# Design review: a nanobody against a DUF2987 domain-containing protein

The target was a DUF2987 domain-containing protein from a Gammaproteobacteria bacterium, possibly a single domain of the full protein. Its site combined largely hydrophobic helical surfaces, a strand offering hydrogen-bond partners, and a proline-bearing loop. The binder was a 112-residue nanobody.

Target sequence: MLVIVAAQSTASEGREIEYEEINTVQSAVSQSKSPLIDGRFKLEILSKEISYDEIKIWIVEGDQILKEILIDTTNGRIKLPLFEEARAKQLALRLNQDKEALVLNFNAHIKSPSSTEMPYRDLFFLIEDINKVTKKLAGAMYLFAPKMRSLKFRFDQPATIEIPANKKKYLYETDTDLVIEVKSSSRLMKENPSVNFSVIPISIVAID

Starting binder: EVQLVESGGGLVQAGGSLRLSCVASGISLNLPYMAWYRQPPGNERDWVATILFDIISYADSVKGRFTVSRDNAKNTLYLQMNSLEPEDTATYYCWDGLRKIWGQGTLVTVSS

Predicted starting complex, target first:
């Protein structure tokens, strides 16, 4: 059919990406416990001669097309399914564009909270999540990788973070750069108190 | 076949600056986990900096002097090295964490 002809044509002129690479990065992020981590695949167009409307992407097994992947033509985002490891080794992502035309990006995005109040665990699992992703991707080199221990919150105005724990209310205020850094506490992870922001932070990152 | 090629090394006076590049070729998926390492003459390879997605971390010895950046469109990782000291003399390597490959290195020599 038309899709099969396009896929075979792009196999000679386009390219394939081993699905194992895709599966590895997605699997590393998908095991995250924090609701704030979001793994995103995005197509970055390098050639001025094409647009997202012209790009076709399929999951294939050899010459067999298993599924067409839809592209959000406004931003180039795509959603790719996660497979069992052995299955992913049999698959490829086939594109009708060559490697000089575009690059597939994967990034783990830390979303801003949707509320000024959230559980300590939902927030501070980010540290464990990022360290686990690092361990999965670094393999043996993890011995030399930094381990995240704190969260850095950036605000667009002076702000506070309040953590009313059982024995003490912790209060943090932005510095002159509108930043608050909070070290993870195993005691607070167990207690799971509320974390209260005076305003929602514009970004959150894990730091060592 | 994926390859990493470092460039930008050379001889520089103490207090000077250099910008290293690491160009990745043969890749189809971007560079989600990259790192810079260095190997001083006669010593073991030391970690310098890591970029995991948008998270950048530095060894204490280079914080405030070195800056990592990335250009995904060019598949290139950069290391801006300022206020160089003789102790920064080393062969600098980039490493791709997803694919577990090293570049061949670029030599930086900082003279007193």
């Amino acid at each position: 059919m038309l899709v099969i002809v396009a896929a075979q044509s792009t196999a000679s002129e386009g390219r394939e990406i081993e699905y194992e690479e895709i599966n590895t990065v997605q699997s590393a992020v998908s095991q995250s416990k924090s609701p704030l981590i979001d793994g995103r695949f995005k197509l970055e167009i390098l050639s001025k001669e094409i647009s997202y409307d012209e790009i076709k992407i399929w999951i294939v097994e050899g010459d067999q097309i298993l599924k067409e992947i839809l592209i959000d033509t406004t931003n180039g985002r795509i959603k790719l399914p996660l497979f069992e490891e052995a299955r992913a080794k049999q698959l490829a992502l086939r594109l009708n564009q060559d490697k000089e035309a575009l690059v597939l990006n994967f990034n783990a995005h830390i979303k801003s909270p949707s509320s000024t109040e959230m559980p300590y665990r939902d927030l501070f699992f980010l540290i464990e999540d990022i360290n686990k992703v690092t361990k999965k991707l670094a393999g043996a080199m993890y011995l030399f990788a930094p381990k995240m221990r704190s969260l850095k919150f950036r605000f667009d105005q002076p702000a506070t973070i309040e953590i009313p724990a059982n024995k003490k209310k912790y209060l943090y205020e932005t510095d002159t750069d509108l930043v608050i850094e909070v070290k993870s506490s195993s005691r607070l992870m167990k207690e799971n108190p509320s974390v209260n922001f005076s305003v929602i932070p514009i970004s959150i990152v894990a730091i060592d | 076949e994926v390859q990493l090629v470092e460039s930008g090394g050379g001889l520089v006076q103490a207090g000077g600056s250099l910008r290293l590049s690491c160009v990745a070729s043969g890749i189809s998926l971007n560079l989600p986990y990259m790192a810079w390492y260095r190997q001083p003459p006669g010593n073991e390879r030391d970690w310098v900096a890591t970029i995991l997605f948008d998270i950048i971390s530095y060894a204490d010895s280079v914080k405030g002097r070195f800056t990592v950046s990335r250009d995904n469109a060019k598949n290139t990782l950069y290391l801006q090295m300022n206020s160089l000291e003789p102790e920064d003399t080393a062969t600098y390597y980039c490493w791709d964490g997803l694919r577990k490959i090293w570049g061949q290195g670029t030599l930086v020599t900082v003279s007193s």

The structures and binding outcomes described here were all computed, and none was measured in the lab. Each variant was made from the running best, initially the starting binder. Mutations always refer to the binder, and numbering is sequential along each chain rather than by an antibody scheme.

## Y33F + G97A

Binder Tyr33 in CDR1 rested on target Leu137 and Ala138, while Gly97 in CDR3 grazed the same leucine. The prediction flagged Y33F + G97A as a possible affinity loss, and the pair was dropped.

Phe33 kept the ring's contacts and added target Thr134, and Ala97 packed against target Leu137, but binder Leu29 lost target Val25. Removing the hydroxyl or restricting the glycine backbone may have cost more than the added packing returned.

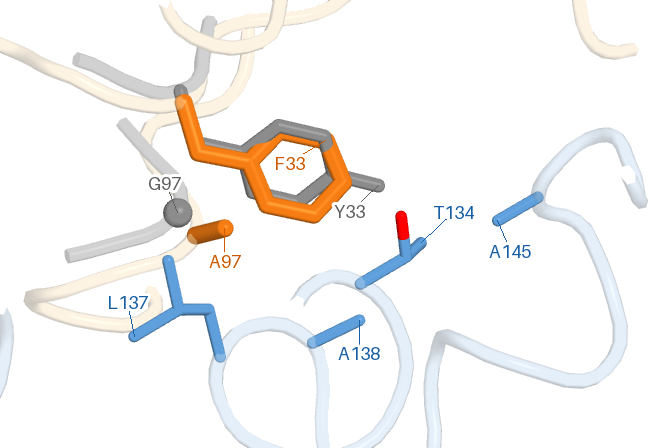
Y33F + G97A near target Thr134, Leu137 and Ala138, with old side chains in gray, new ones in orange and target residues in blue. Dashes in these pictures mark polar contacts in a single prediction; some don't hold up in repeat predictions, and the text doesn't count them.

## L29Y + K100Y

Leu29 in CDR1 sat among target Glu21, Val25, Phe41 and Leu104, and Lys100 in CDR3 hydrogen-bonded to the backbone of target Leu137. With L29Y + K100Y in place, the binder was predicted to underperform the running best by a wide margin.

No reliable binding arrangement emerged, and neither mutation was kept. A hydroxyl may have been unwelcome in the mostly nonpolar pocket around position 29, although either tyrosine could have been responsible.

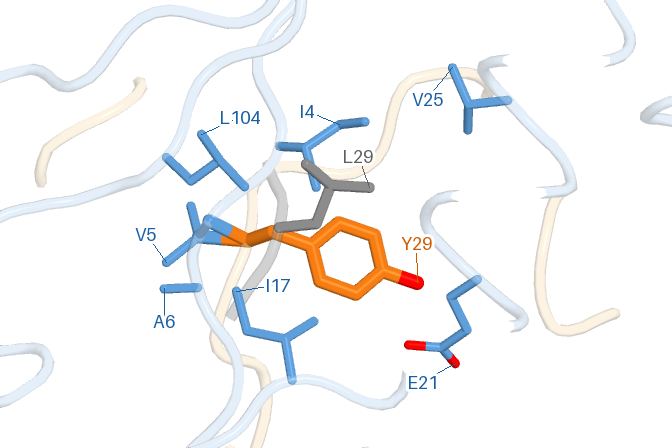
L29Y with target Ile17, Glu21, Val25 and Leu104.

## Y33F + F53L

Binder Tyr33 lay against target Leu137 and Ala138, while Phe53 in CDR2 reached target Val29, Phe106, Asn107, Ala108 and Val133. The predicted binding verdict on Y33F + F53L: greatly worsened.

The complex was too uncertain for its contacts to be read, and the pair was discarded. Leucine plausibly could not fill the space between helices and strand that the broad aromatic ring had occupied.

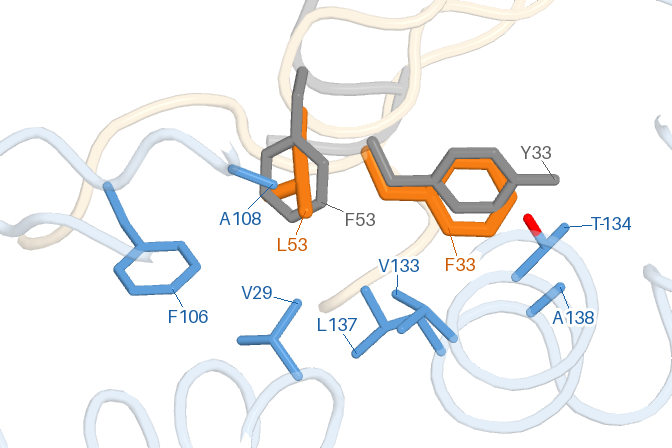
Y33F + F53L with target Val29, Phe106, Val133, Leu137 and Ala138.

## F53L + L98F

Binder Phe53 occupied the hollow around target Phe106 and Val133, and Leu98 in CDR3 leaned on target Thr24 and Val25. In the F53L + L98F variant, the modelled interaction with the target was severely weakened.

Again the binder could not be placed reliably, so the starting design remained the running best. The shared F53L mutation suggested that the ring mattered, though it was never changed alone.

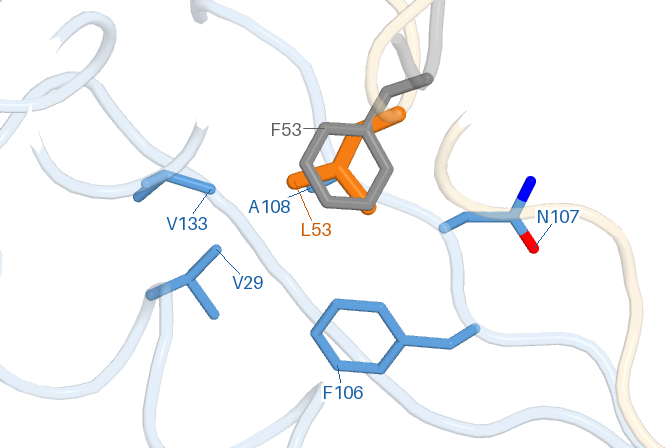
F53L with target Val29, Phe106, Asn107, Ala108 and Val133.

## L29F + N30G

Binder Leu29 contacted target Glu21, Val25, Phe41 and Leu104. Its neighbour Asn30 hydrogen-bonded to target Asn105 and the backbones of target Leu104 and Phe106. The prediction flagged L29F + N30G as a possible affinity gain, making this the running best.

Phe29 kept leucine's partners and added target Ile22, Asn105 and Phe106, while Gly30 retained only the backbone bond to target Leu104. Binder Phe53 gained target Val25, and binder Leu52 lost target Thr134. Fuller packing of the pocket may have outweighed the lost hydrogen bonds.

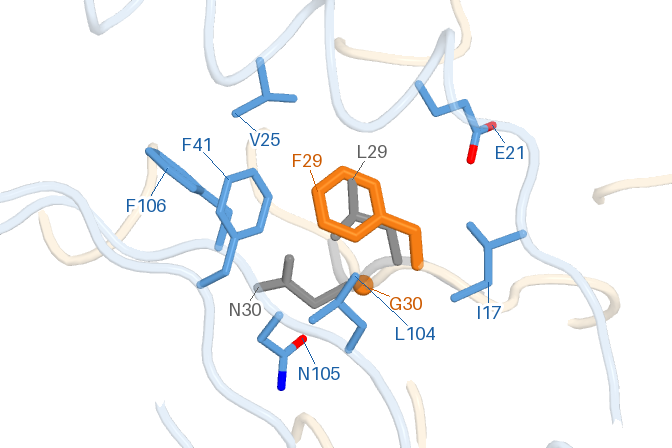
L29F + N30G with target Glu21, Val25, Phe41, Leu104, Asn105 and Phe106.

## Y33M + L98S

Binder Tyr33 covered target Leu137 and Ala138, and binder Leu98 covered target Thr24 and Val25. With Y33M + L98S in place, the binder was predicted to fall far short of the running best, which stood.

Met33 kept tyrosine's partners and added target Thr134, but Ser98 left its helical patch and only brushed target Leu137. Losing leucine's hydrophobic surface and exchanging a rigid ring for a flexible chain were both plausible costs.

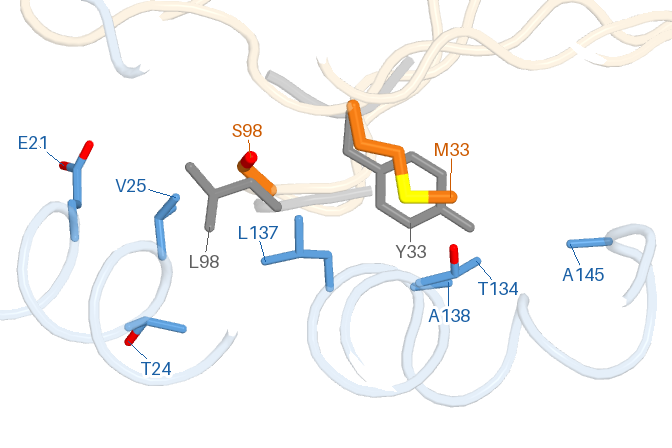
Y33M + L98S with target Thr24, Val25, Thr134, Leu137 and Ala138.

## G30N + D54H

Binder Gly30 made a backbone hydrogen bond with target Leu104, and Asp54 in CDR2 hydrogen-bonded to target Asn107. The computed binding verdict on G30N + D54H: improved. Both mutations were carried forward alongside Phe29.

The restored Asn30 bonded to target Asn105 and the Leu104 backbone, and binder Ser28 gained a bond to the backbone of target Glu18. His54 only skimmed target Asn107, Ala108 and Val205. Renewed hydrogen bonding along the strand seemed the likelier benefit, but the two effects were not separated.

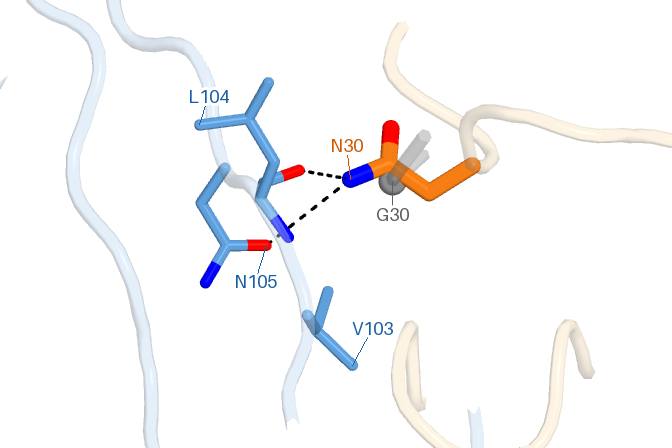
G30N with target Val103, Leu104 and Asn105.

## F29G + K100H

In the new running best, Phe29 lay against target Ile17, Glu21 and Leu104, and Lys100 still bonded to the backbone of target Leu137. In the F29G + K100H variant, the predicted interaction was weakened, and the pair was set aside.

Gly29 scarcely reached target Ile17 and Glu21, whereas His100 preserved the backbone bond and added packing against target Ala138. Emptying the pocket at position 29 was the more probable cause.

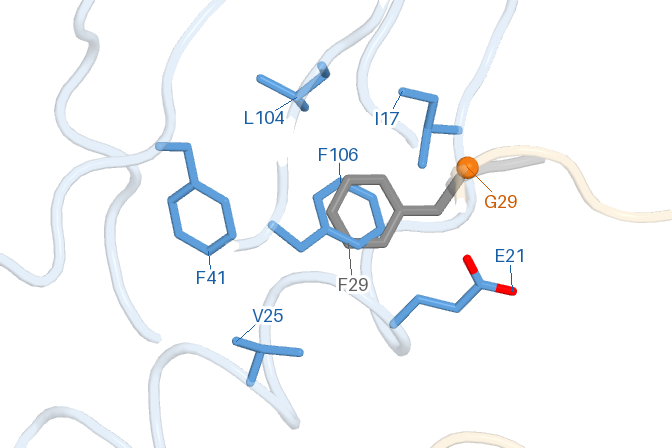
F29G with target Ile17, Glu21, Val25, Phe41 and Leu104.

## S57H + K100D

Ser57 in CDR2 sat against target Pro146, and binder Lys100 bonded to the backbone of target Leu137. The prediction flagged S57H + K100D as a possible large affinity loss, so neither was retained.

No dependable complex was obtained. Aspartate normally cannot donate a side-chain hydrogen bond to a backbone carbonyl, and histidine might have crowded the proline loop, but both explanations remained conjecture.

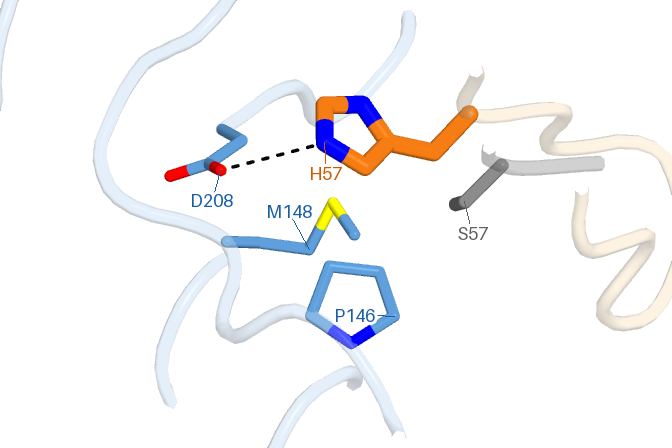
S57H with target Pro146, Met148 and Asp208.

## F29Y + Y33H

Binder Phe29 touched target Ile17, Glu21 and Leu104, and binder Tyr33 touched target Leu137 and Ala138. With F29Y + Y33H in place, the binder was expected to underperform the running best badly, and the pair was rejected.

The binder's position on the target was unresolved. Both mutations made rings more polar beside hydrophobic surfaces, which may have been costly. The result echoed the earlier variant carrying Tyr29, though that also had a second mutation.

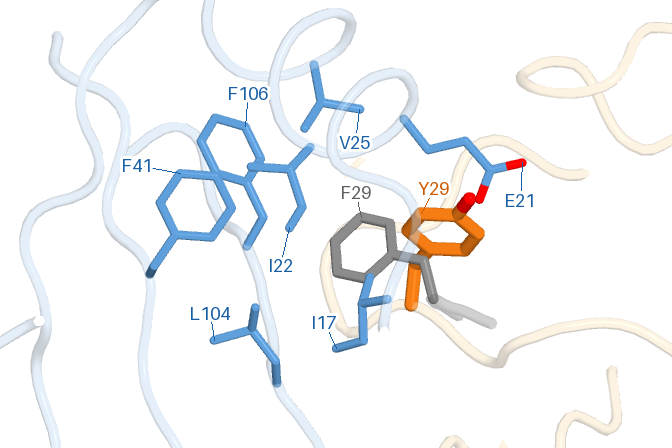
F29Y, with the variant laid onto the earlier design's pose, beside target Ile17, Glu21, Val25, Phe41 and Leu104.

## S28L + F29L

Ser28 in CDR1 touched target Ile17 and bonded to the backbone of target Glu18, while binder Phe29 met target Ile17, Glu21 and Leu104. The predicted binding verdict on S28L + F29L: much worsened. The running best was unchanged.

Leu28 spread across target Ile17, Leu95, Lys99, Leu102, Val103 and Leu104, and Leu29 resumed its original contacts. The bond to target Glu18 disappeared, and binder Phe53 lost target Val29. The binder may have shifted unfavorably, but the extensive new contacts did not explain so large a loss.

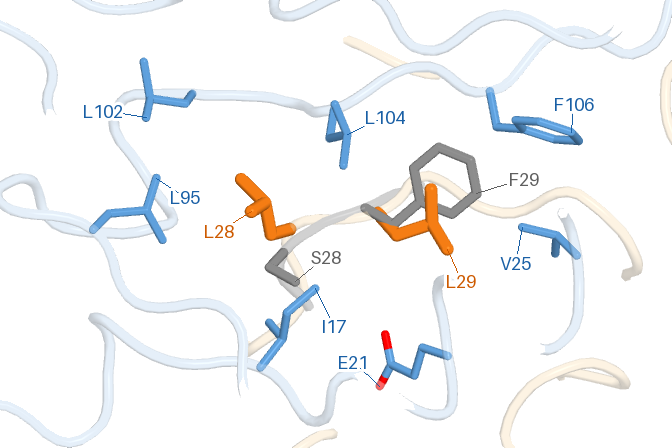
S28L + F29L, with the old binder laid onto the new pose, beside target Ile17, Glu21, Leu95, Leu102 and Leu104.

## L52F + S57R

Leu52 in CDR2 lay loosely against target Ile130, Val133, Thr134 and Leu137, and binder Ser57 contacted target Pro146. In the L52F + S57R variant, the computed interaction was sharply weakened, and both mutations were dropped.

The prediction gave no trustworthy placement. Both side chains had grown, so crowding was a reasonable guess: leucine's light contact need not have meant there was room for a ring.

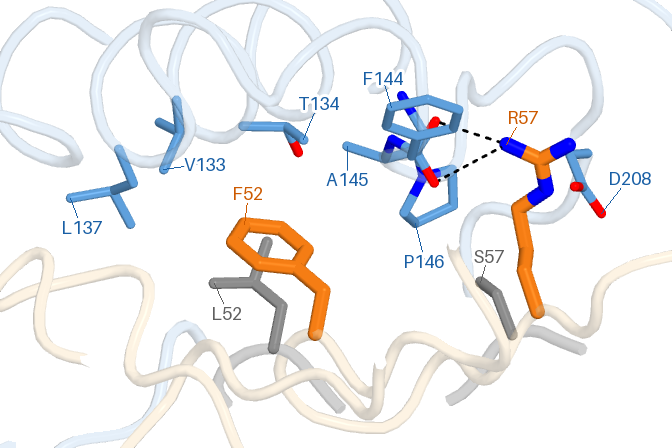
L52F + S57R with target Val133, Thr134, Leu137, Pro146 and Asp208.

## F29M + T50V

Binder Phe29 rested on target Ile17, Glu21 and Leu104, and Thr50 in CDR2 on target Pro146. The prediction flagged F29M + T50V as a possible major affinity loss, and the pair went no further.

Met29 kept target Glu21 and Leu104 but lost Ile17, and binder Ser28 lost its bond to target Glu18. Val50 still met the proline. Flexible methionine probably replaced the ring poorly, although the missing threonine hydroxyl could also have mattered.

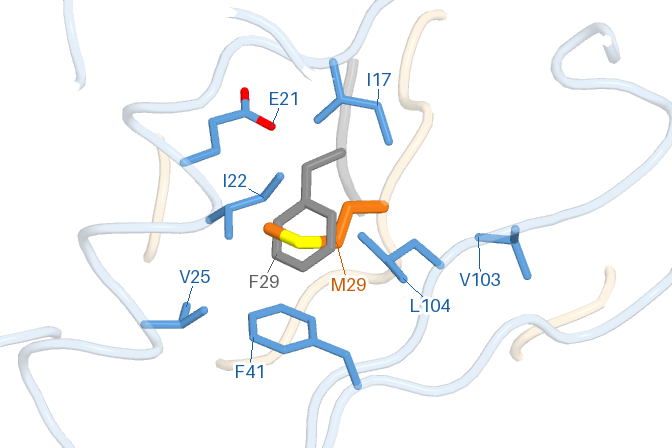
F29M with target Ile17, Glu21, Val25, Phe41 and Leu104.

## H54E + K100H

Binder His54 made only glancing contact with target Asn107, Ala108 and Val205, and binder Lys100 bonded to the backbone of target Leu137. With H54E + K100H in place, the binder was predicted to outperform the running best, and it took over that role.

Glu54 packed against and hydrogen-bonded to target Asn107 and His109. His100 kept the backbone bond and added target Ala138. Binder Asn30 moved its backbone partner from target Leu104 to Phe106. Glutamate's reach along the strand probably helped, and histidine may have contributed, its earlier setback perhaps reflecting the accompanying F29G.

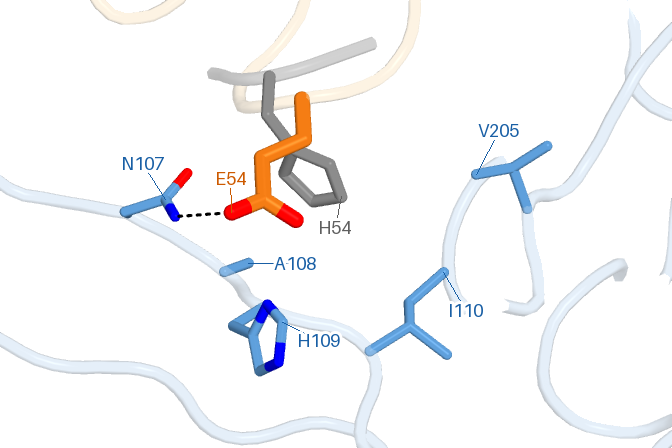
H54E with target Asn107, Ala108, His109 and Val205.

## N30K + W95Q

Binder Asn30 lay against target Asn105 and bonded to the backbone of target Phe106, while Trp95 in CDR3 covered target Ala138 and Met141. The modelled binding verdict on N30K + W95Q: greatly worsened. Neither was adopted.

Lys30 formed a salt bridge with target Glu44 and a backbone bond with target Leu104, but Gln95 hardly reached target Met141. The new charge pair probably could not repay the loss of tryptophan's broad hydrophobic face.

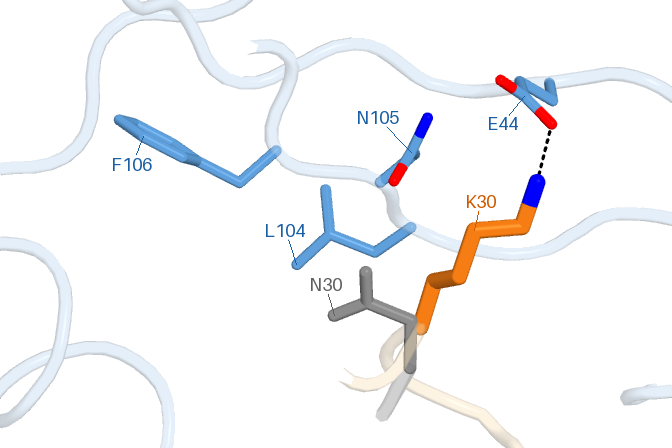
N30K with target Glu44, Leu104, Asn105 and Phe106.

## P32V + H100I

Pro32 in CDR1 grazed target Val25 and Phe106, and binder His100 engaged target Ala138 and the Leu137 backbone. In the P32V + H100I variant, the predicted interaction was much weakened, leaving the running best in place.

Val32 packed against target Phe106, but Ile100 lost the hydrogen bond and most of its contact, and binder Glu54 lost target His109. Isoleucine's lack of a side-chain donor and a CDR1 loosened without proline were both credible causes.

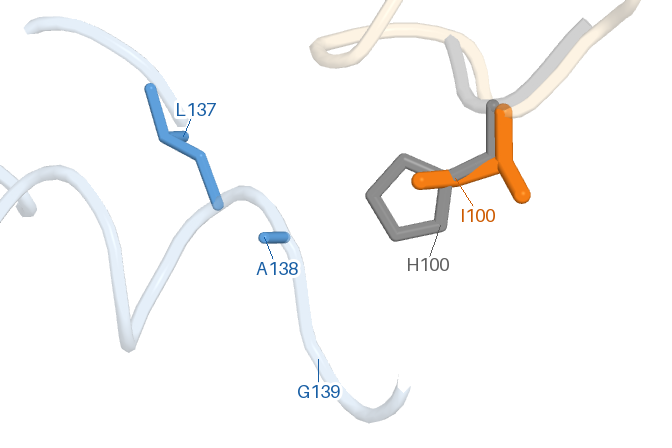
H100I with target Leu137, Ala138 and Gly139.

## S28E + I55F

Binder Ser28 contacted target Ile17, and Ile55 in CDR2 contacted target Ile130. The prediction flagged S28E + I55F as a possible affinity loss, and the pair was not kept.

Glu28 added a salt bridge with target Arg15, and Phe55 added target Ile110 and Val205. However, binder Thr50 and Ser57 both lost target Pro146, suggesting that the larger ring may have levered CDR2 away from that loop.

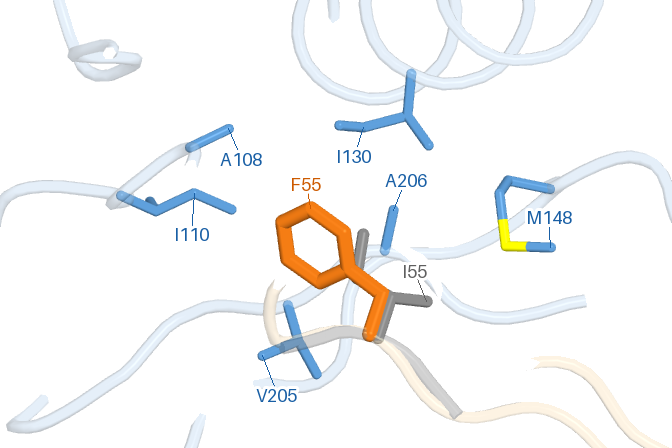
I55F with target Ile110, Ile130, Met148 and Val205.

## The resulting design: L29F + D54E + K100H

The overall best was the design produced by H54E + K100H. It differed from the start by L29F + D54E + K100H, had a confidently modelled interface, and was predicted to bind far better.

Final binder: EVQLVESGGGLVQAGGSLRLSCVASGISFNLPYMAWYRQPPGNERDWVATILFEIISYADSVKGRFTVSRDNAKNTLYLQMNSLEPEDTATYYCWDGLRHIWGQGTLVTVSS

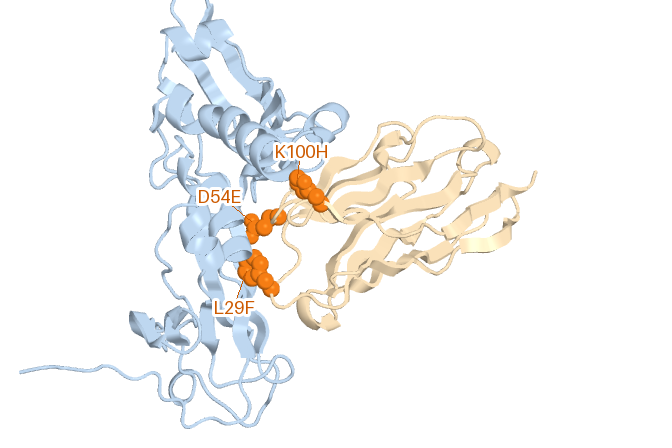
The whole final complex, with the target in pale blue, the binder in pale orange and the side chains of L29F + D54E + K100H as orange spheres.

## What the predictions favored

Because mutations came in pairs, these preferences are inferences. The predictions favored phenylalanine at binder positions 29 and 53, the first among target Val25, Phe41 and Leu104 and the second among target Val29, Phe106 and Val133. Along the target strand they favored hydrogen-bonding side chains: binder Asn30 at the backbone of target Phe106, although glycine was tolerated there, and binder Glu54 reaching target Asn107 and His109.

The target's Leu137, Ala138 and Met141 suited aromatic cover from binder Tyr33, Tyr37, Trp95 and Trp102, with a donor such as histidine or lysine at binder position 100. Binder Trp47, Thr50 and Ser57 cradled target Pro146, and binder Leu98 supplied packing at target Thr24.

The predictions argued against tyrosine, methionine or glycine at binder position 29, leucine at 53, smaller polar residues at 95 and 98, and aspartate, isoleucine or tyrosine at 100. Variants that enlarged binder positions 52, 55 or 57, or replaced binder Ser28, Pro32, Tyr33 or Thr50, also had weaker predicted binding. New salt bridges and wider contact did not suffice on their own, and the favored designs kept their aromatic anchors while refining the packing and hydrogen bonds around them.